Student: The target is an archaeal Mut7-C RNAse domain-containing protein, with this sequence: MKFVVDGMLGKLTRWLRLAGQNVVYLGDLEVSTETEDKALIRLAEKEDRILLTRDLELHRKAIRCRIKSIYVENEDIAKQLAEISKQIDETIHIDLWNSRCPLCNGRLDSVGKLAVKNEVPQKTFKKHERFWKCTKCNKIYWAGSHWENIAKTSERYERLMEDPSC

The starting minibinder is: MKLSEEEKIEIAKQIVKDGKAAGMSDLRIHGAAHRGAMSILMALEKAGASSEENADMQENGKDIVQAVMARLKELKAQQ

Co-folded model of the target and the binder:
Amino acid sequence: MKFVVDGMLGKLTRWLRLAGQNVVYLGDLEVSTETEDKALIRLAEKEDRILLTRDLELHRKAIRCRIKSIYVENEDIAKQLAEISKQIDETIHIDLWNSRCPLCNGRLDSVGKLAVKNEVPQKTFKKHERFWKCTKCNKIYWAGSHWENIAKTSERYERLMEDPSC
Amino acid sequence: MKLSEEEKIEIAKQIVKDGKAAGMSDLRIHGAAHRGAMSILMALEKAGASSEENADMQENGKDIVQAVMARLKELKAQQ
Repeated sequence: MKFVVDGMLGKLTRWLRLAGQNVVYLGDLEVSTETEDKALIRLAEKEDRILLTRDLELHRKAIRCRIKSIYVENEDIAKQLAEISKQIDETIHIDLWNSRCPLCNGRLDSVGKLAVKNEVPQKTFKKHERFWKCTKCNKIYWAGSHWENIAKTSERYERLMEDPSC
Repeated sequence: MKLSEEEKIEIAKQIVKDGKAAGMSDLRIHGAAHRGAMSILMALEKAGASSEENADMQENGKDIVQAVMARLKELKAQQ
């Protein structure tokens, strides 16, 4: 899915990107404070994105502009995901095979271990067999404990979606 | 070890059958298959599996998860 996200939802942005979603984050944009709302609404319309915001006034403005907008109230990522899915009537499927760069939203390409020999710490190079490189910012990633946190959060989200009382 | 296409499809059908028998939603069946595939890959890497073993298991896992999603969509279309 495609999202545009206000500056208050940085943690949700990183989680969604790692889970395979295409997310434009306000904190990555070079816009003035005065034009932030316009930039978010314009991107949501131009690129057919769902706006995620904790700003009720922005949410109401987006609705008046006929933008798909979600006012995010929960602090917990699994509850935020359930809140979003129930409002858009659409489930968010994890896609860890096609994760996006948590820093810049760029695509991650699998790269050979030897190609990164001089680009990662020696301990990391020896410990891991699989690496990915961001096509936009060139940052290198490897499998780590954050995958377990993504897995736990996705399972909680799925169970929240099965609960009719939520 | 590299699985045949037939083996991957049968594994995916069994995963869906077992998940539905357990009362799991389609979302949870797919998510559990995805997490299971990733857990196997992480365990192999931690155990020091060769690059070839890791590549085979990654391909198997990706194909099985894709077949799970395809099977779930097929059953939903029959409703």

Tutor: All the structures and binding changes we discuss are computational predictions, not experimental observations.

Student: What happens with Arg28Asn and Asn54Tyr in the binder?

Tutor: The calculation favors this variant, and it becomes the parent sequence. In binder helix 2, Arg28 formed a salt bridge with target Glu162 but sat near the target's like-charged Arg159; asparagine instead hydrogen bonds to target Glu158. In helix 3, Asn54 only grazed target Arg130, whereas tyrosine packs against it. An aromatic ring suits arginine's flat, charged end, but this pair cannot show which mutation helps.

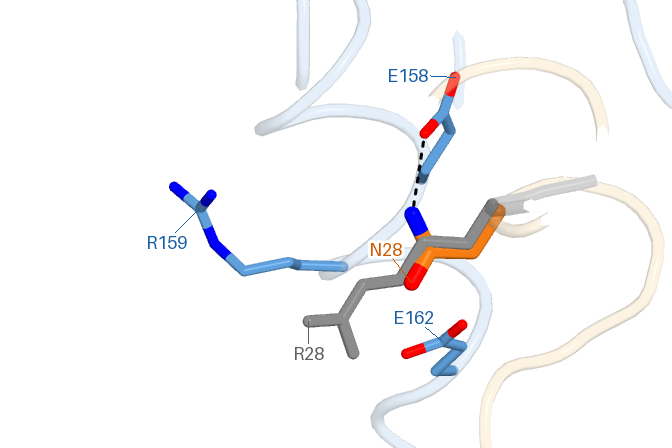
Arg28Asn near target Glu158, Arg159 and Glu162, with the old side chain gray, the new one orange and target residues blue. Each close-up shows one of several predicted models, with close polar atoms joined by dashes; the text goes by what most predictions agree on, which may be fewer bonds.

Student: What about His30Gln with Met69Arg?

Tutor: That pair is strongly disfavored. Binder His30 and Met69, on helices 2 and 3, both packed against His93 in a target loop. Glutamine finds no stable contact, arginine hardly reaches the histidine, and binder Leu27 loses it too. Replacing a ring and a nonpolar chain with flexible polar groups seems to undo this cluster.

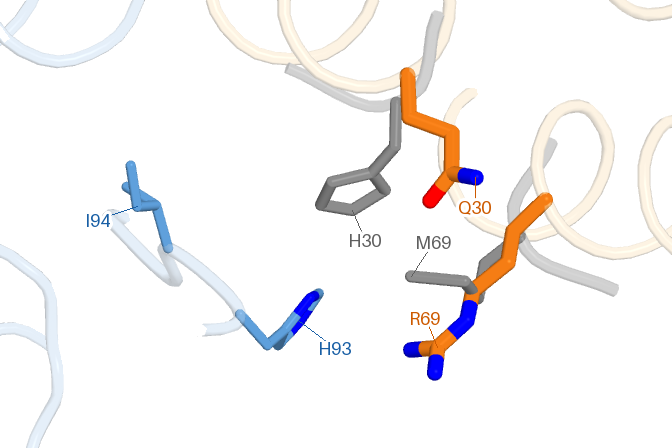
Met69Arg and His30Gln beside target His93 and Ile94.

Student: And His34Gln alone?

Tutor: The calculation disfavors it by a wide margin. Binder His34, in helix 2, packed on target Ile94, Leu96 and Trp97, with hydrogen bonds to Trp97 and the Leu96 backbone. Glutamine still bonds to the loop's backbone but loses Trp97 and the packing on Ile94. Hydrogen bonding alone appears insufficient without the ring's shape.

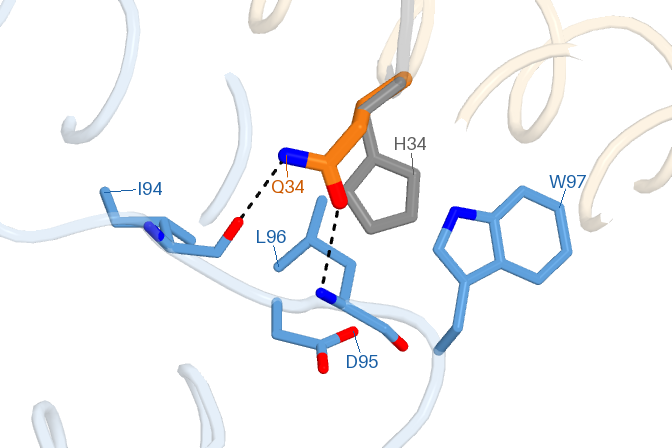
His34Gln against target Ile94, Asp95, Leu96 and Trp97.

Student: How does Leu27Ile with His34Arg fare?

Tutor: It is heavily disfavored, and no reliable binding arrangement emerges. Binder Leu27, early in helix 2, lay against target Thr91, His93, Tyr157, Glu158 and Met161. Isoleucine branches closer to the backbone, while arginine at 34 brings a long, charged chain to a largely nonpolar patch. Either could spoil the fit.

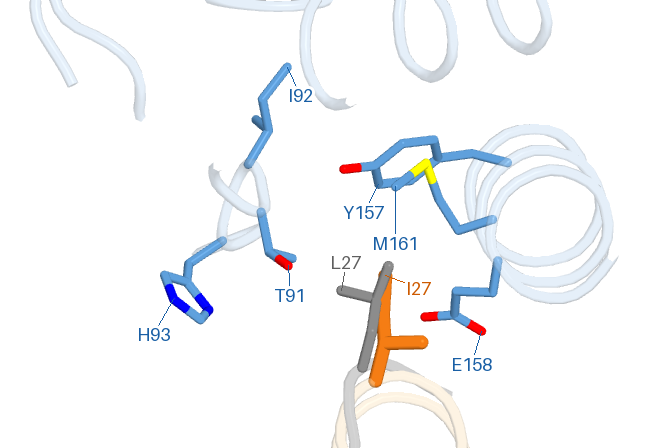
Leu27Ile among target Thr91, His93, Tyr157, Glu158 and Met161.

Student: What do Ala32Pro and Met38Ile do?

Tutor: They are strongly disfavored, leaving the binder's placement uncertain. Binder Ala32 had little contact with target Glu158, but proline there may distort helix 2. Binder Met38 nestled against target Leu96, Trp97 and Trp147, which the shorter, stiffer isoleucine may follow less well. The two effects cannot be separated.

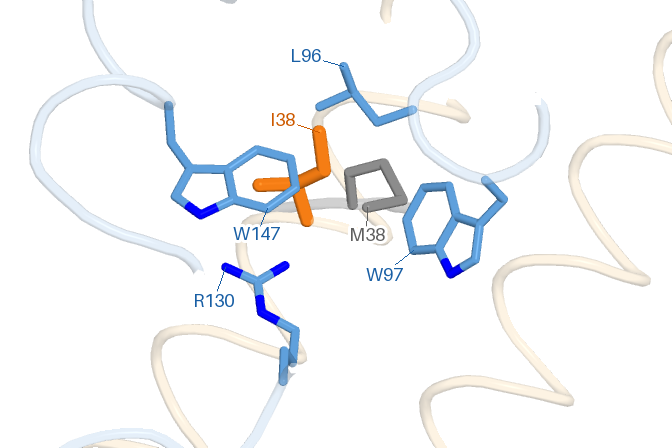
Met38Ile with target Leu96, Trp97 and Trp147.

Student: Suppose we take Arg35Ala and Ser50Gln.

Tutor: The calculation strongly disfavors that, and cannot place the binder with confidence. From helix 2, binder Arg35 packed along target Trp147, Ala151 and Glu155, hydrogen bonded to Ser154 and formed a salt bridge with Glu158. Alanine has neither the reach nor the charge. Ser50, in a binder loop, only brushed target Arg130, so I suspect the arginine's loss more.

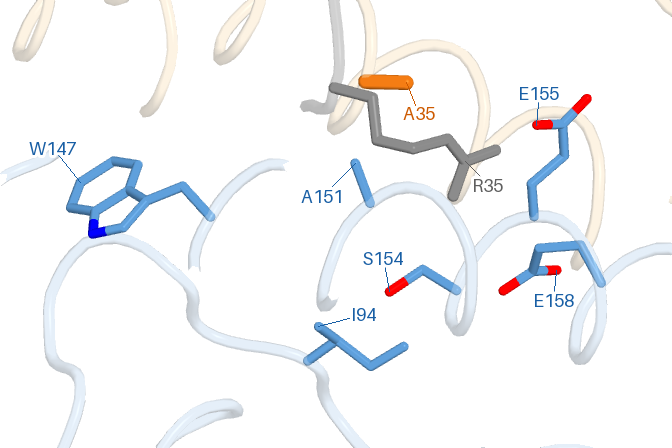
Arg35Ala facing target Trp147, Ala151, Ser154, Glu155 and Glu158.

Student: What about Tyr54Asp?

Tutor: It is sharply disfavored, with no trustworthy complex. One might expect aspartate to pair with target Arg130, but it is short and gives up the broad face that binder Tyr54 laid against that residue. Opposite charge seems a poor substitute for this packing.

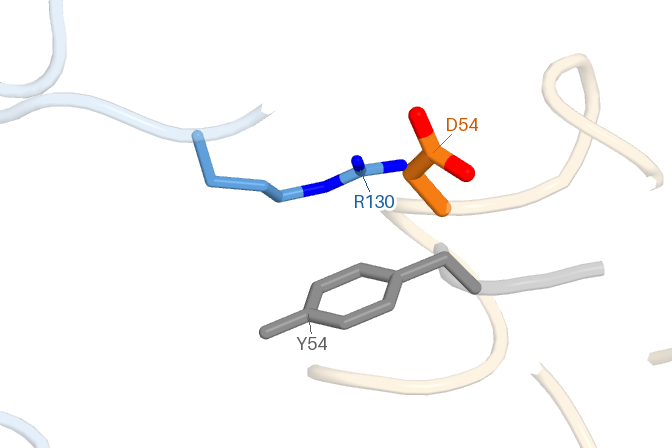
Tyr54Asp near target Arg130, with the variant overlaid on the parent's pose.

Student: And Met38Thr together with Glu45Asp?

Tutor: The calculation comes out heavily against them. Threonine gains a hydrogen bond to target Trp97 but gives up methionine's nonpolar packing. Binder Glu45, late in helix 2, bonded to the backbone of target Glu129 and Arg130 and formed a salt bridge with Arg130. The shorter aspartate keeps the backbone bonds but loses the bridge and some packing. Both shortenings may contribute.

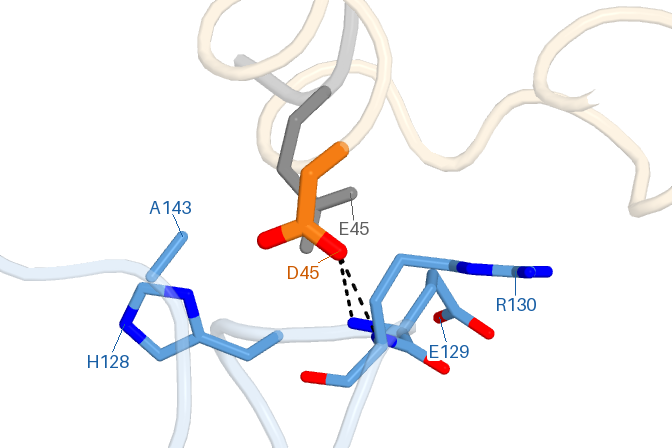
Glu45Asp beside target Glu129, Arg130 and Ala143.

Student: How about Ser50Glu with Tyr54Leu?

Tutor: This variant is also greatly disfavored. Glutamate at binder position 50 makes no lasting target contact. Leucine still packs on target Arg130 and adds Glu129, but farther away binder Asn28 loses its bond to target Glu158, and binder His34 loses target Ile94. Leucine may be an imperfect stand-in for the ring, though the local contacts do not explain so large a drop.

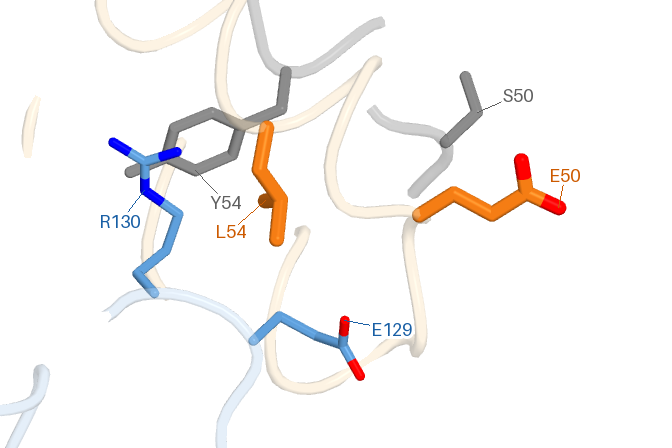
Tyr54Leu and Ser50Glu near target Glu129 and Arg130.

Student: What does Lys62Phe do?

Tutor: It is strongly disfavored, and the predicted arrangement becomes unreliable. Binder Lys62, in helix 3, rested against target Trp97. Lysine offers a tryptophan both a flexible hydrocarbon stretch and a positive tip. Phenylalanine is rigid and uncharged, and may not fit the same space.

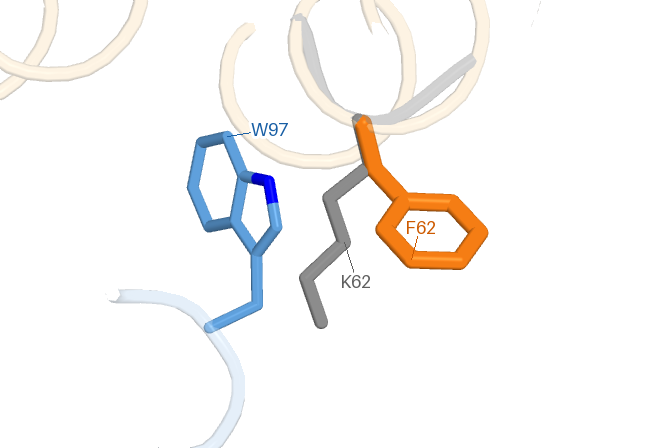
Lys62Phe by target Trp97, with the variant overlaid on the parent's pose.

Student: And Glu45Tyr plus Ser51Gln?

Tutor: The calculation disfavors them markedly. Tyrosine keeps the packing on target Glu129, Arg130 and Ala143, but loses both the salt bridge and the backbone bond to Arg130. Binder position 51, in helix 3, skims that arginine with either residue. Bulk probably cannot replace the carboxylate at 45, although the mutations are not isolated.

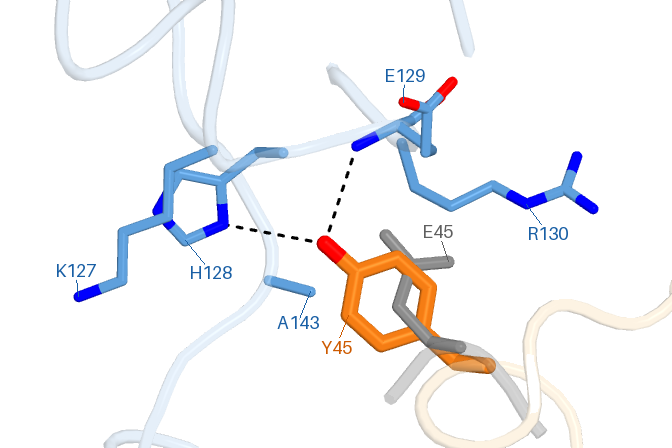
Glu45Tyr with target Glu129, Arg130 and Ala143.

Student: What about Glu45Pro and Met69Gln?

Tutor: They are disfavored by a large margin. Proline touches target Glu129 but makes none of glutamate's polar bonds, and it may disturb binder helix 2. Glutamine, more polar than methionine, scarcely meets target His93. Contacts thus weaken at two separate sites.

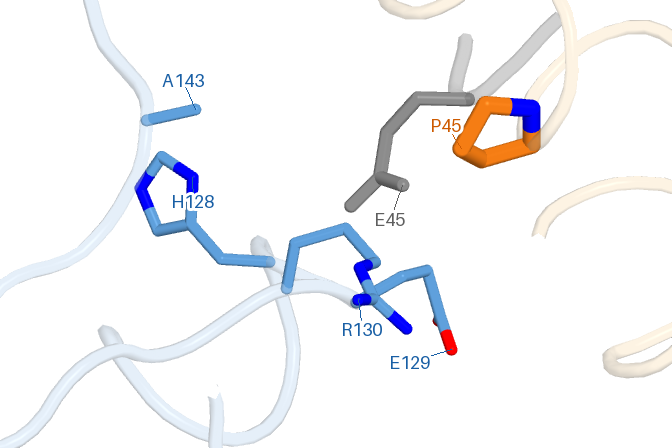
Glu45Pro next to target Glu129 and Arg130.

Student: How do Gly61Asp and Met69Tyr turn out?

Tutor: They are strongly disfavored, with no dependable binding geometry. Binder Gly61, in helix 3, lay at the fringe of target Trp97, where aspartate would put a negative charge near the ring. Tyrosine might be too bulky for methionine's place against target His93. Both explanations are conjecture.

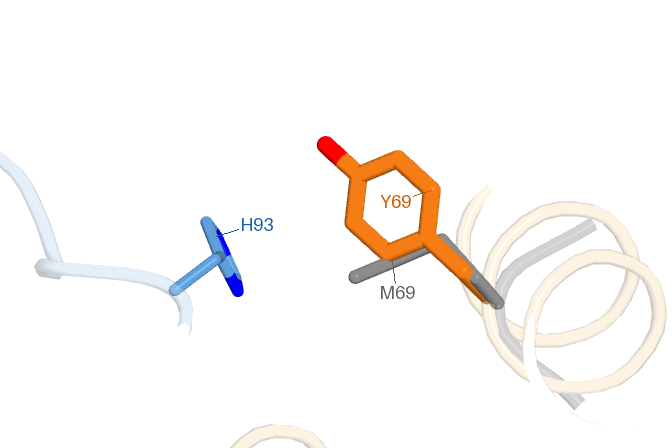
Met69Tyr beside target His93.

Student: And Arg35Gln by itself?

Tutor: The calculation strongly disfavors it and settles on no convincing complex. Glutamine can hydrogen bond, but it is shorter than arginine and cannot form the salt bridge to target Glu158. This single mutation shows that binder Arg35 matters in the prediction, presumably through both length and charge.

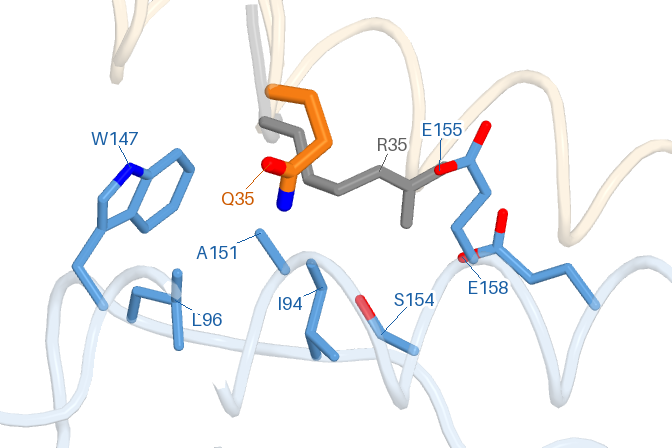
Arg35Gln near target Ser154, Glu155 and Glu158, with the variant overlaid on the parent's pose.

Student: What happens with Gln58Arg and Gly61Leu?

Tutor: This variant is favored and becomes the new parent sequence. Arginine packs on target Trp97 as glutamine did, and leucine, like glycine, only grazes it. Binder Val65 now joins the packing there. Arginine could offer the ring a positive charge, and replacing glycine could steady helix 3, but the contacts change little and neither mutation can take sole credit.

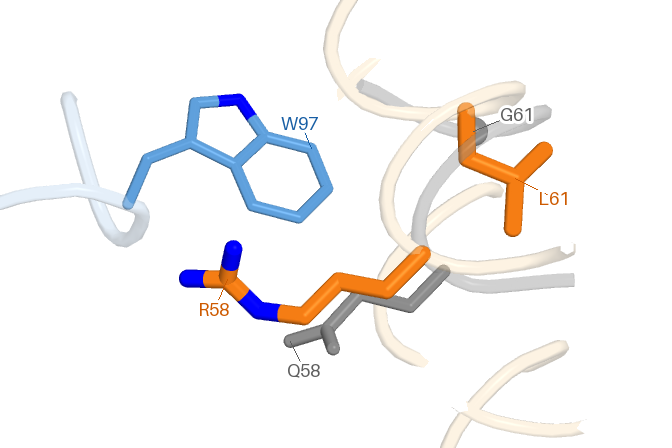
Gln58Arg and Gly61Leu around target Trp97.

Student: What about Arg35Asp with Glu45Asp?

Tutor: The calculation heavily disfavors the pair, and the binder's position is again unresolved. Aspartate at binder position 35 would face target Glu155 and Glu158 with a like charge, so repulsion is plausible. Shortening binder Glu45 might also strain its bonds to the backbone of target Glu129 and Arg130.

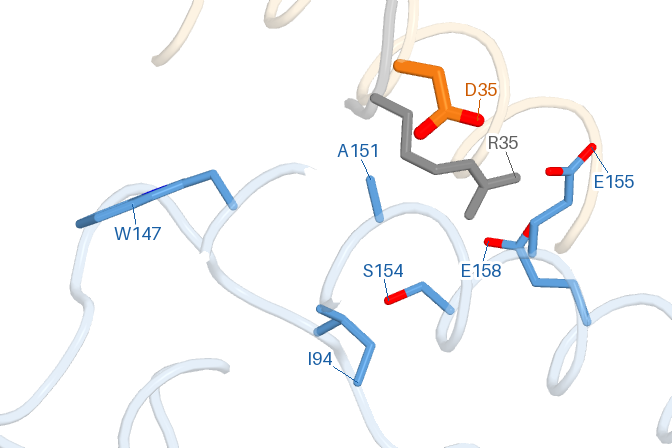
Arg35Asp opposite target Ser154, Glu155 and Glu158.

Student: And His34Trp with Met38Ile?

Tutor: That is disfavored, plainly though not drastically. Tryptophan retains packing on target Ile94 and Leu96 and reaches Ile150, Ala151 and Ser154, but loses histidine's hydrogen bonds. Isoleucine keeps target Leu96 and Trp147. Neither now contacts target Trp97, and binder Val65 loses it too, so the added packing apparently fails to compensate.

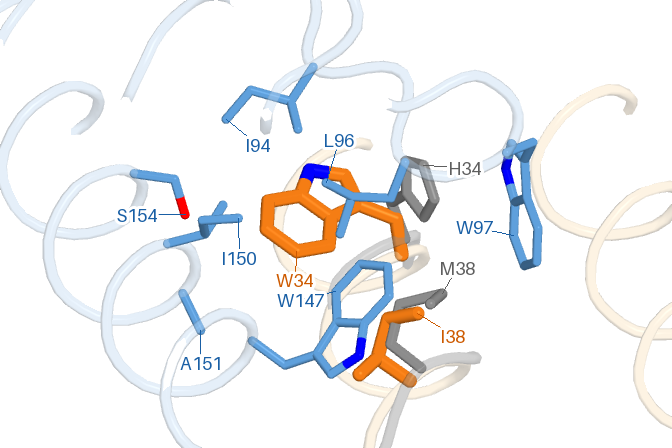
His34Trp and Met38Ile among target Ile94, Leu96, Trp97, Trp147 and Ile150.

Student: What does Asn28Arg do?

Tutor: It is favored by the calculation and is kept. Restoring the binder's original arginine trades a hydrogen bond to target Glu158 for packing on Glu158, Arg159 and Glu162, plus the salt bridge to Glu162. Binder Ser25 also gains a backbone bond to that glutamate. These gains seem to outweigh the like charge of target Arg159, and suggest that Asn54Tyr drove the first variant's improvement.

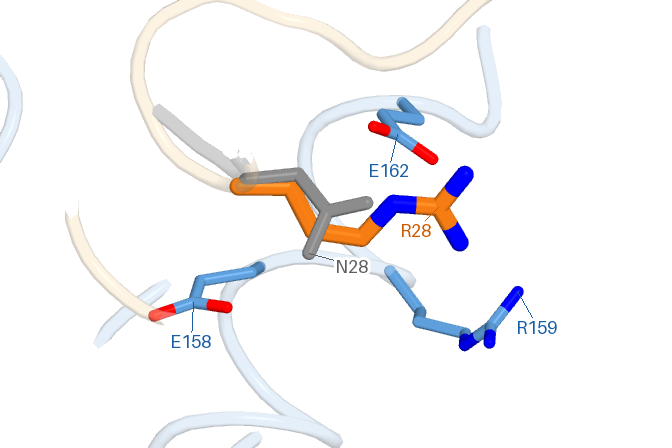
Asn28Arg with target Glu158, Arg159 and Glu162.

Student: Which design is best overall?

Tutor: This last one, which carries Asn54Tyr, Gln58Arg and Gly61Leu. The calculation favors it greatly over the start and predicts its interface with confidence. Its sequence is: MKLSEEEKIEIAKQIVKDGKAAGMSDLRIHGAAHRGAMSILMALEKAGASSEEYADMRENLKDIVQAVMARLKELKAQQ

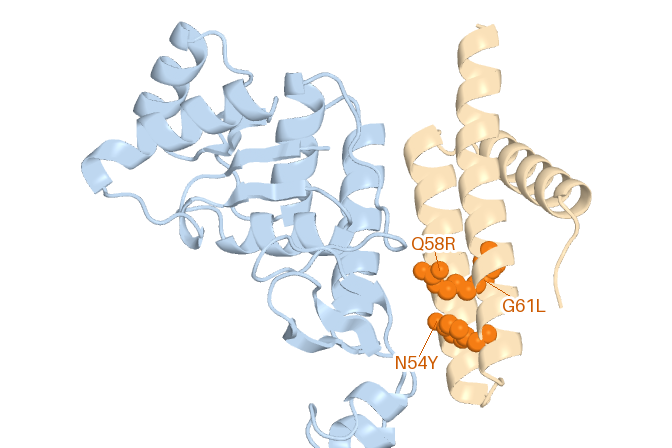
The final complex, with the target pale blue, the binder pale orange and side chains that differ from the start as orange spheres.

Student: So what does this target want from a binder?

Tutor: The predictions favor long, positive side chains facing the target's acidic helix: binder Arg35 for Glu158 and binder Arg28 for Glu162. At the target loop around Trp97, they favor a compact, hydrogen-bonding ring at binder position 34, flexible methionine at 38 and lysine at 62, with Arg58 and Leu61 supported as a pair.

Binder Leu27, His30 and Met69 supply packing around target His93. At target Glu129 and Arg130, the preference is for glutamate at binder position 45, bonding to the backbone, and tyrosine at 54. The evidence is firmest for positions 28, 34, 35, 54 and 62, which were changed singly.

The predictions argue against shortening Arg35 or removing its charge, putting aspartate at 54 or phenylalanine at 62, and giving up contact with target Trp97. More tentatively, they disfavor proline in helix 2 and swapping nonpolar packing for polar groups.